Nanobody swaps against a Lachnospiraceae helix-turn-helix protein

A phenylalanine stood out at this site, its aromatic ring set between a proline and a valine in a loop of the target, a helix-turn-helix protein from Lachnospiraceae. All structures and outcomes here were computed, so every statement about binding is a prediction from a modeled interface and not a measurement.

Target sequence: MDKIAERIRMAMDLRKMRQVDIIRVTGINKGSLSSYLSGKYQPKQTNIYLLAQVLNVNEGWLMGHDVPMERQTAAASQNIPFVENPECGTEEENLLRYYHSLNQVGQREALKRIYELSCITTYNVKSIKQ

Starting nanobody (VHH): QVQLQESGGGLVQAGGSLRLSCAASGTDVDINTMGWYRQAPGKERELVAGIGVLGETKYADSVKSRFTISRDNAKNTVYLQMNSLKPEDTAVYYCAARRISNPFRYYWGQGTQVTVSS

Residues were numbered sequentially along each chain, without an antibody numbering scheme. At the start, binder D28 and D30 formed salt bridges with R24 in a target helix, with binder I31, R99 and I100 gathered around neighboring V25. Binder T33, L47 and K58 met the target phenylalanine, F82, while the framework's Y37, R45 and W108 lay against target P86. Each trial was built on the best design so far, the parent sequence, and its swaps were kept only if it improved on that design.

The first trial, G50I/L54Q in CDR2, was predicted to bind more weakly than the parent sequence. Binder G50 had grazed target F82, and binder L54 had rested on target M17. The variant could not be placed reliably, so crowding near F82 and the loss of a nonpolar partner for M17 both remained possible causes.

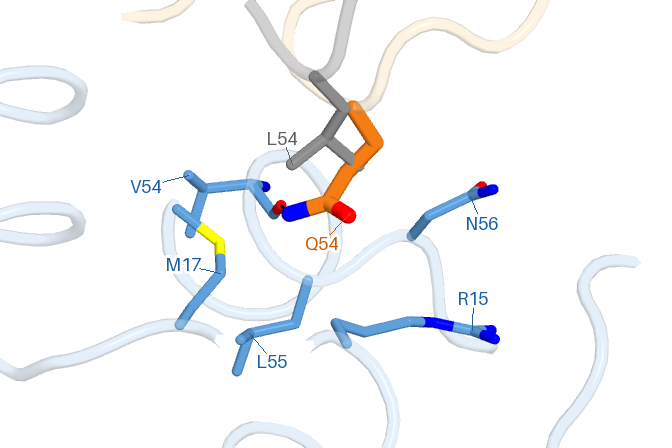
The L54Q swap, with the old side chain in gray, the new one in orange, and target R15, M17, V54, L55 and N56 in blue. Here and below, any dashes link polar atoms that lie close in one sampled model; the text follows the consensus of the predictions, so the two can differ.

With R99L/I100L in CDR3, the binder was expected to associate far less readily than the parent sequence. Binder R99 had hydrogen-bonded to the backbone of target R24 and V25, and binder I100 had nestled among target V25, L50, Q53 and V54. No dependable pose emerged. A leucine side chain cannot donate hydrogen bonds and branches differently from isoleucine, so either swap could have mattered.

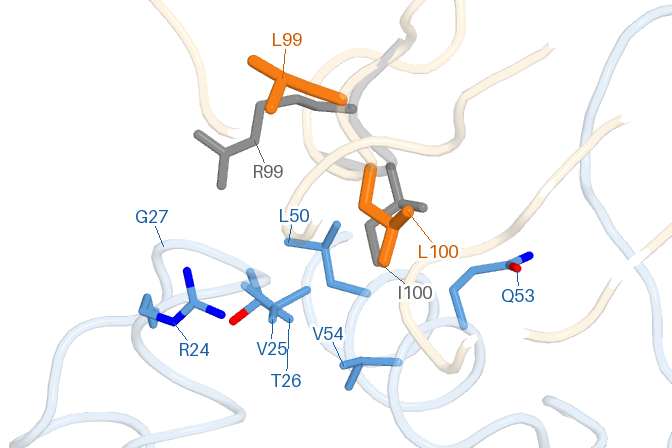
R99L/I100L beside target R24, V25, L50, Q53 and V54.

The D30W/R99Y/I100W variant, set against the parent sequence, was modeled as a far weaker binder. Bulky aromatics replaced the binder's salt-bridging D30, backbone-bonding R99 and aliphatic I100, all clustered around target R24 and V25. The patch may have been unable to take so much bulk, but the uncertain pose left the new contacts unknown.

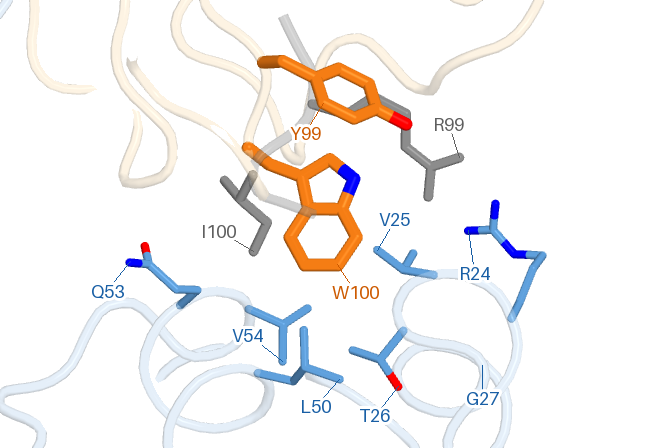
R99Y and I100W with target R24 through G27, L50, Q53 and V54.

D30Q, alone in CDR1, was predicted to bind far less avidly than the parent sequence. Glutamine kept the position polar but added length and removed the charge that had paired with target R24. Although no trustworthy structure resulted, the outcome suggested that this salt bridge mattered and that binder D28 could not cover for it.

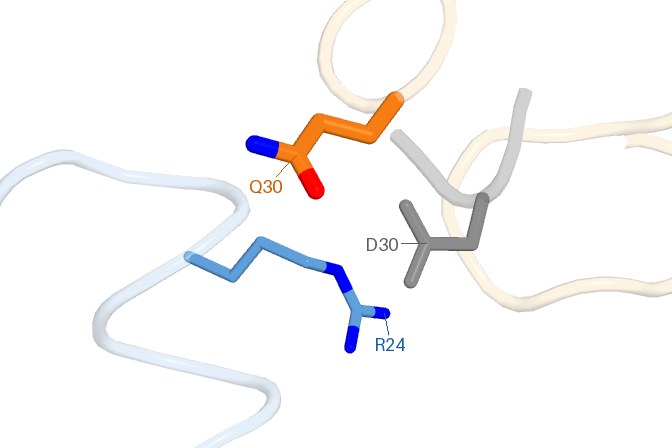
D30Q next to target R24.

The next trial, D30T/L54Y, was expected to show much weaker binding than the parent sequence. Threonine, like glutamine, offered target R24 no charge, and tyrosine put a large ring where leucine had met target M17. The binding geometry was unresolved. Losing the acid may have been enough, so the tyrosine could not be judged separately.

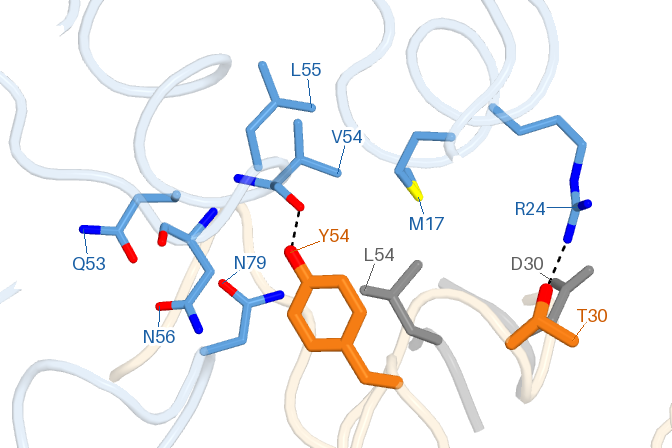
D30T/L54Y with target residues including M17, R24, N56 and N79.

R99M gave a binder computed to associate less readily than the parent sequence. Methionine kept much of arginine's length and flexibility but had no guanidinium to donate hydrogen bonds to the backbone of target R24 and V25. The pose was uncertain, though the result implied that reach alone was insufficient.

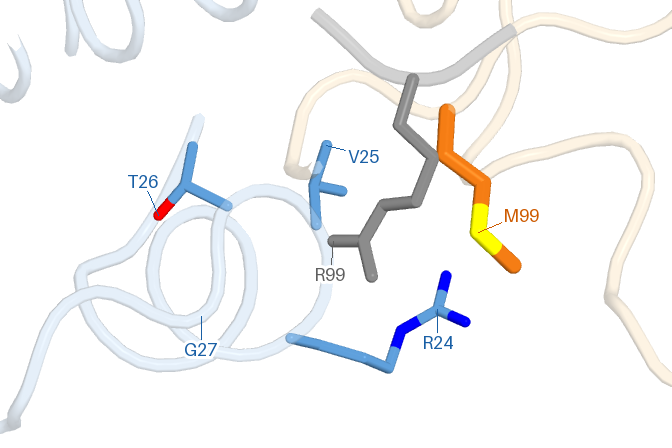
R99M alongside target R24, V25, T26 and G27.

Set against the parent sequence, K58N/S101N was a stronger binder in the model. In CDR2, N58 still leaned on target F82 but gave up the lysine's salt bridge to target E84. In CDR3, S101 had only brushed target V25, T26 and L50, whereas N101 settled against T26 and L50 and hydrogen-bonded to the T26 backbone. Binder T33 lost contact with target F82, as did binder I100 with target Q53. The longer reach of the amide at 101 plausibly outweighed these losses, though neither swap was tested alone. Both were carried forward.

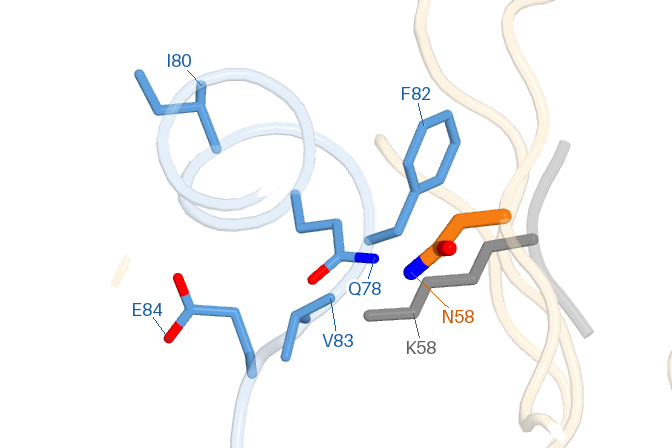
K58N near target Q78, I80, F82, V83 and E84.

T33E in CDR1 was predicted to bind more avidly than the updated parent sequence. Threonine had been resting on target P81, and the longer glutamate spanned both P81 and F82. Binder R98 also gained contact with F82, and binder Y106 with target P86, while binder I100 left target V25. No salt bridge appeared at E33, suggesting that its length helped more than its charge. The swap was kept.

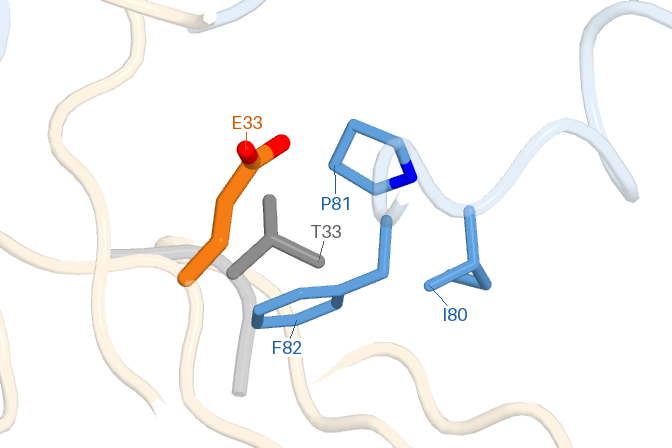
T33E beside target I80, P81 and F82.

G50L/R98S was expected to show far weaker binding than the parent sequence. Binder R98 had lain against target F82, an arrangement that suits a long side chain with a flat, cationic end. Neither the short serine nor the new leucine held a lasting target contact. The pose shifted and binder E33 also came off F82, so poorer coverage of that ring was a likely cause, with either swap possibly responsible.

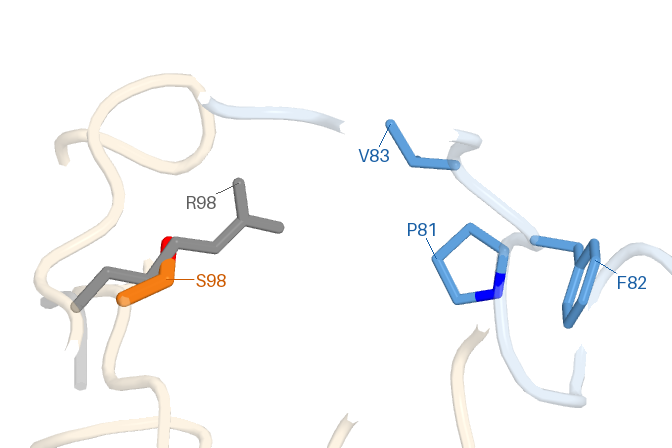
R98S with target P81, F82 and V83.

Carrying I51T/G52Y/N58K in CDR2, the binder was modeled to associate more readily than the parent sequence. Where glycine had made no stable contact, Y52 pressed against target N79 and F82 and hydrogen-bonded to the F82 backbone. Binder T51 only skimmed F82, and the restored K58 traded asparagine's contact, by then with target I80, for a faint one with target E84. New hydrogen bonds joined binder R45, L47 and E56 to target N85, E84 and N79, respectively, while binder V53 left target V25 and binder Y106 left target P86. Tyrosine, able both to pack and to hydrogen-bond, suited this loop, but the trial did not isolate it. All three swaps were carried forward.

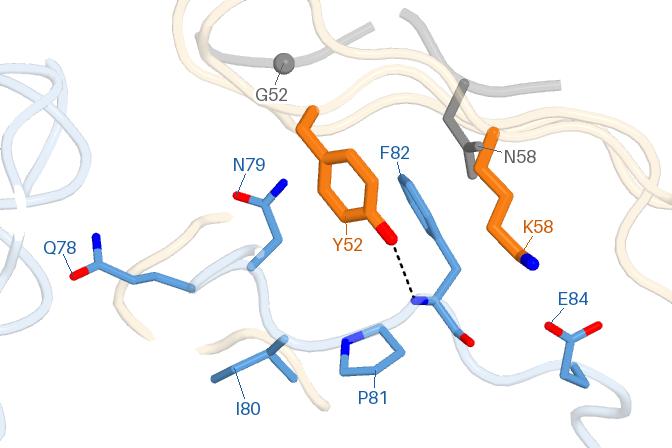
G52Y and N58K along target Q78 through F82 and E84.

I100H/F104Y, compared with the new parent sequence, was computed to be a far weaker binder. Binder I100 had touched target L50, and binder F104 had lain against target I80 and Y98. Both swaps brought polar groups into largely hydrophobic contacts, which may have been costly, although no reliable pose was available to check this.

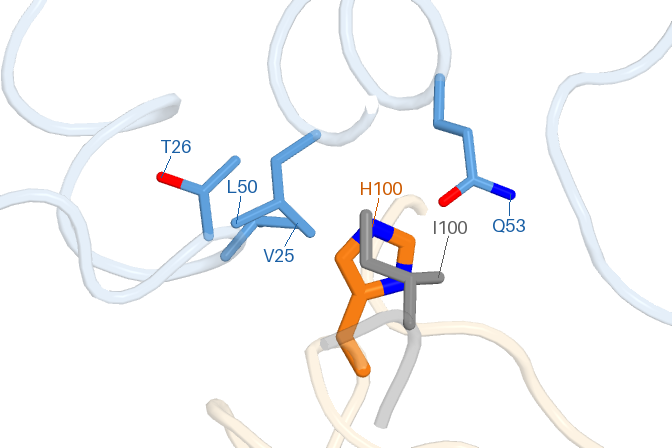
I100H near target V25, T26, L50 and Q53.

G50W was predicted to bind far less avidly than the parent sequence. Glycine had been just within reach of target F82, yet the much larger tryptophan found no steady contact. Binder E33 lost F82, and the framework's backbone hydrogen bonds to target E84 and N85 disappeared. New contacts from binder V53, L54 and E56 to target V25, L55 and N56 did not compensate. Bulk here apparently kept the target loop from seating against the framework.

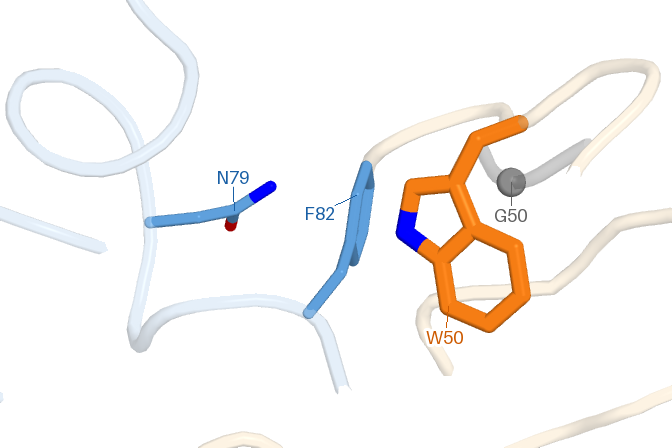
G50W with target N79 and F82.

R99N was expected to show far weaker binding than the parent sequence. Asparagine can donate hydrogen bonds, but it was probably too short to reach the backbone of target R24 and V25 as arginine had. No convincing pose was found. Together with the methionine result, this suggested that the position needed both length and hydrogen-bond donors.

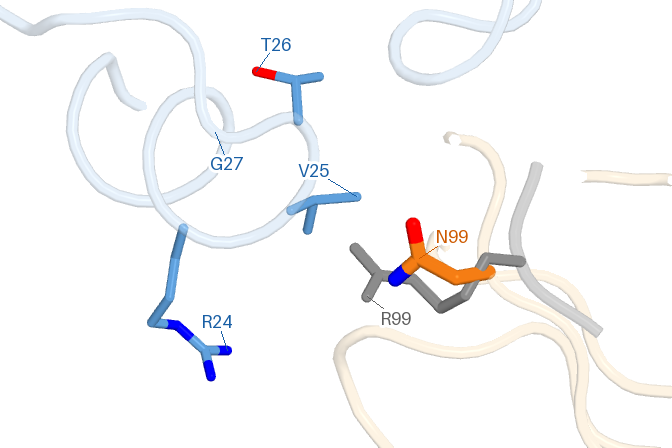
R99N beside target R24, V25, T26 and G27.

With Y52G/L54N, the binder was computed to associate less readily than the parent sequence. Binder N54 touched target N56, as leucine did by this stage, but G52 lost the tyrosine's hold on target N79 and F82. Binder P103 and F104 slipped off target I80, and binder R45 off target P86, while binder E33, V53 and Y106 regained target P81, V25 and P86. The contacts pointed to the missing tyrosine, without excluding a cost from L54N.

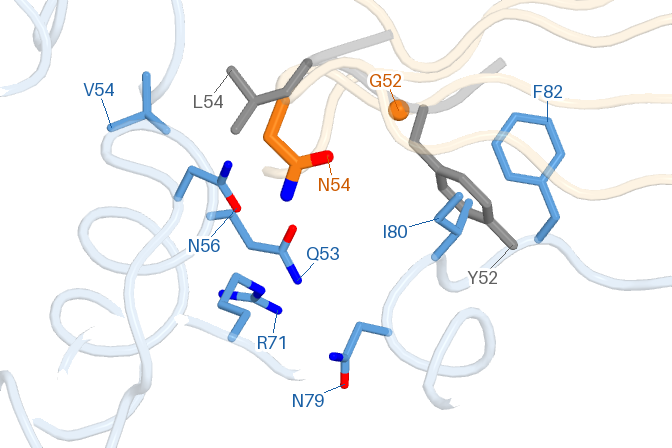
Y52G/L54N with target residues including N56, N79, I80 and F82.

Against the parent sequence, G50E/T51S/Y52I was a much weaker binder in the model. Binder E50 reached target F82, but binder S51 made no lasting contact, and I52 merely grazed target N79, without tyrosine's backbone hydrogen bond. Binder E56 also lost its bond to N79. Added packing of binder Y37 and Y106 on F82, and of binder I100 on target V25, did not offset this. The lost bonds and an acid placed against an aromatic ring were both plausible penalties.

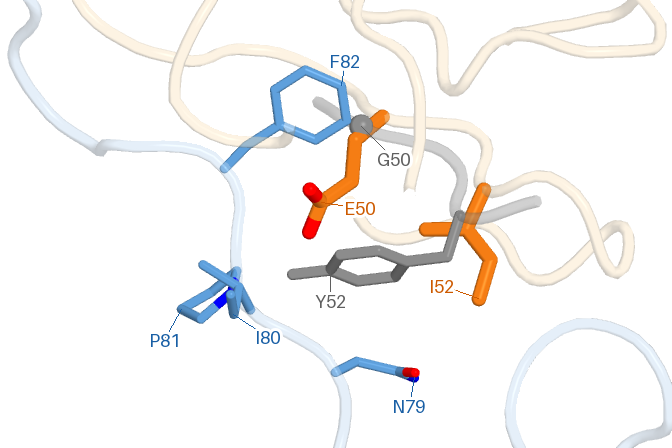
G50E and Y52I by target N79, I80, P81 and F82.

I31L in CDR1 was predicted to bind far less avidly than the parent sequence. Isoleucine had fitted against target R24 and V25, and leucine kept the same size while moving the branch point outward. This hinted at a strict shape requirement, but the pose was uncertain and the contacts did not explain so large a drop.

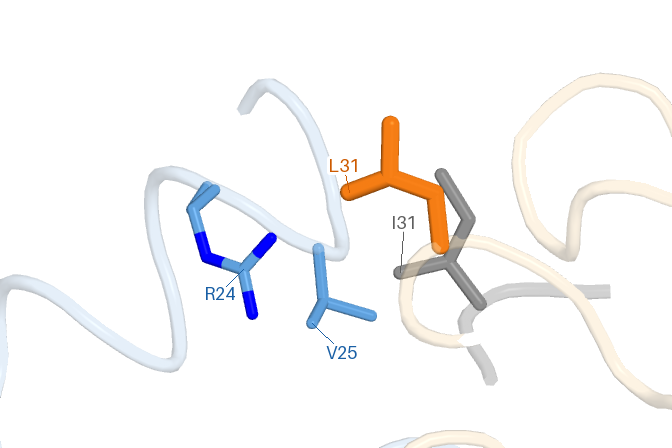
I31L against target R24 and V25.

The best design overall came from the I51T/G52Y/N58K trial and differed from the start by T33E/I51T/G52Y/S101N, position 58 having returned to lysine. Its predicted binding was far better than that of the starting nanobody, with moderate confidence in the modeled interface.

Final nanobody: QVQLQESGGGLVQAGGSLRLSCAASGTDVDINEMGWYRQAPGKERELVAGTYVLGETKYADSVKSRFTISRDNAKNTVYLQMNSLKPEDTAVYYCAARRINNPFRYYWGQGTQVTVSS

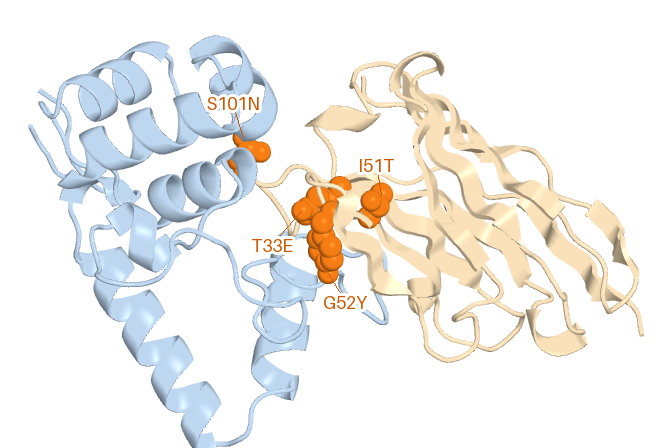
The whole final complex, with the target in pale blue, the binder in pale orange, and side chains that differ from the start as orange spheres.

The predictions favored a binder that held two parts of this target at once. On the helical patch around target R24, V25, T26 and L50, they favored an acid at binder position 30, isoleucine at 31, and arginine at 99 to reach the backbone, each supported by single swaps. Binder I100 against target L50 and binder N101 bonded to target T26 completed that patch, though both were tested only in combinations.

Along the target loop from N79 to P86, the predictions favored surrounding F82 with a glutamate at binder position 33 and, on the evidence of combined swaps, tyrosine at 52 and arginine at 98. Binder F104 covered target I80, and glycine at 50 seemed to leave room for the loop to lie along framework Y37, R45, L47 and W108. The changes to avoid, by these predictions, were adding a side chain at binder position 50, neutralizing D30, replacing R99, reshaping I31, and making I100 and F104 more polar together.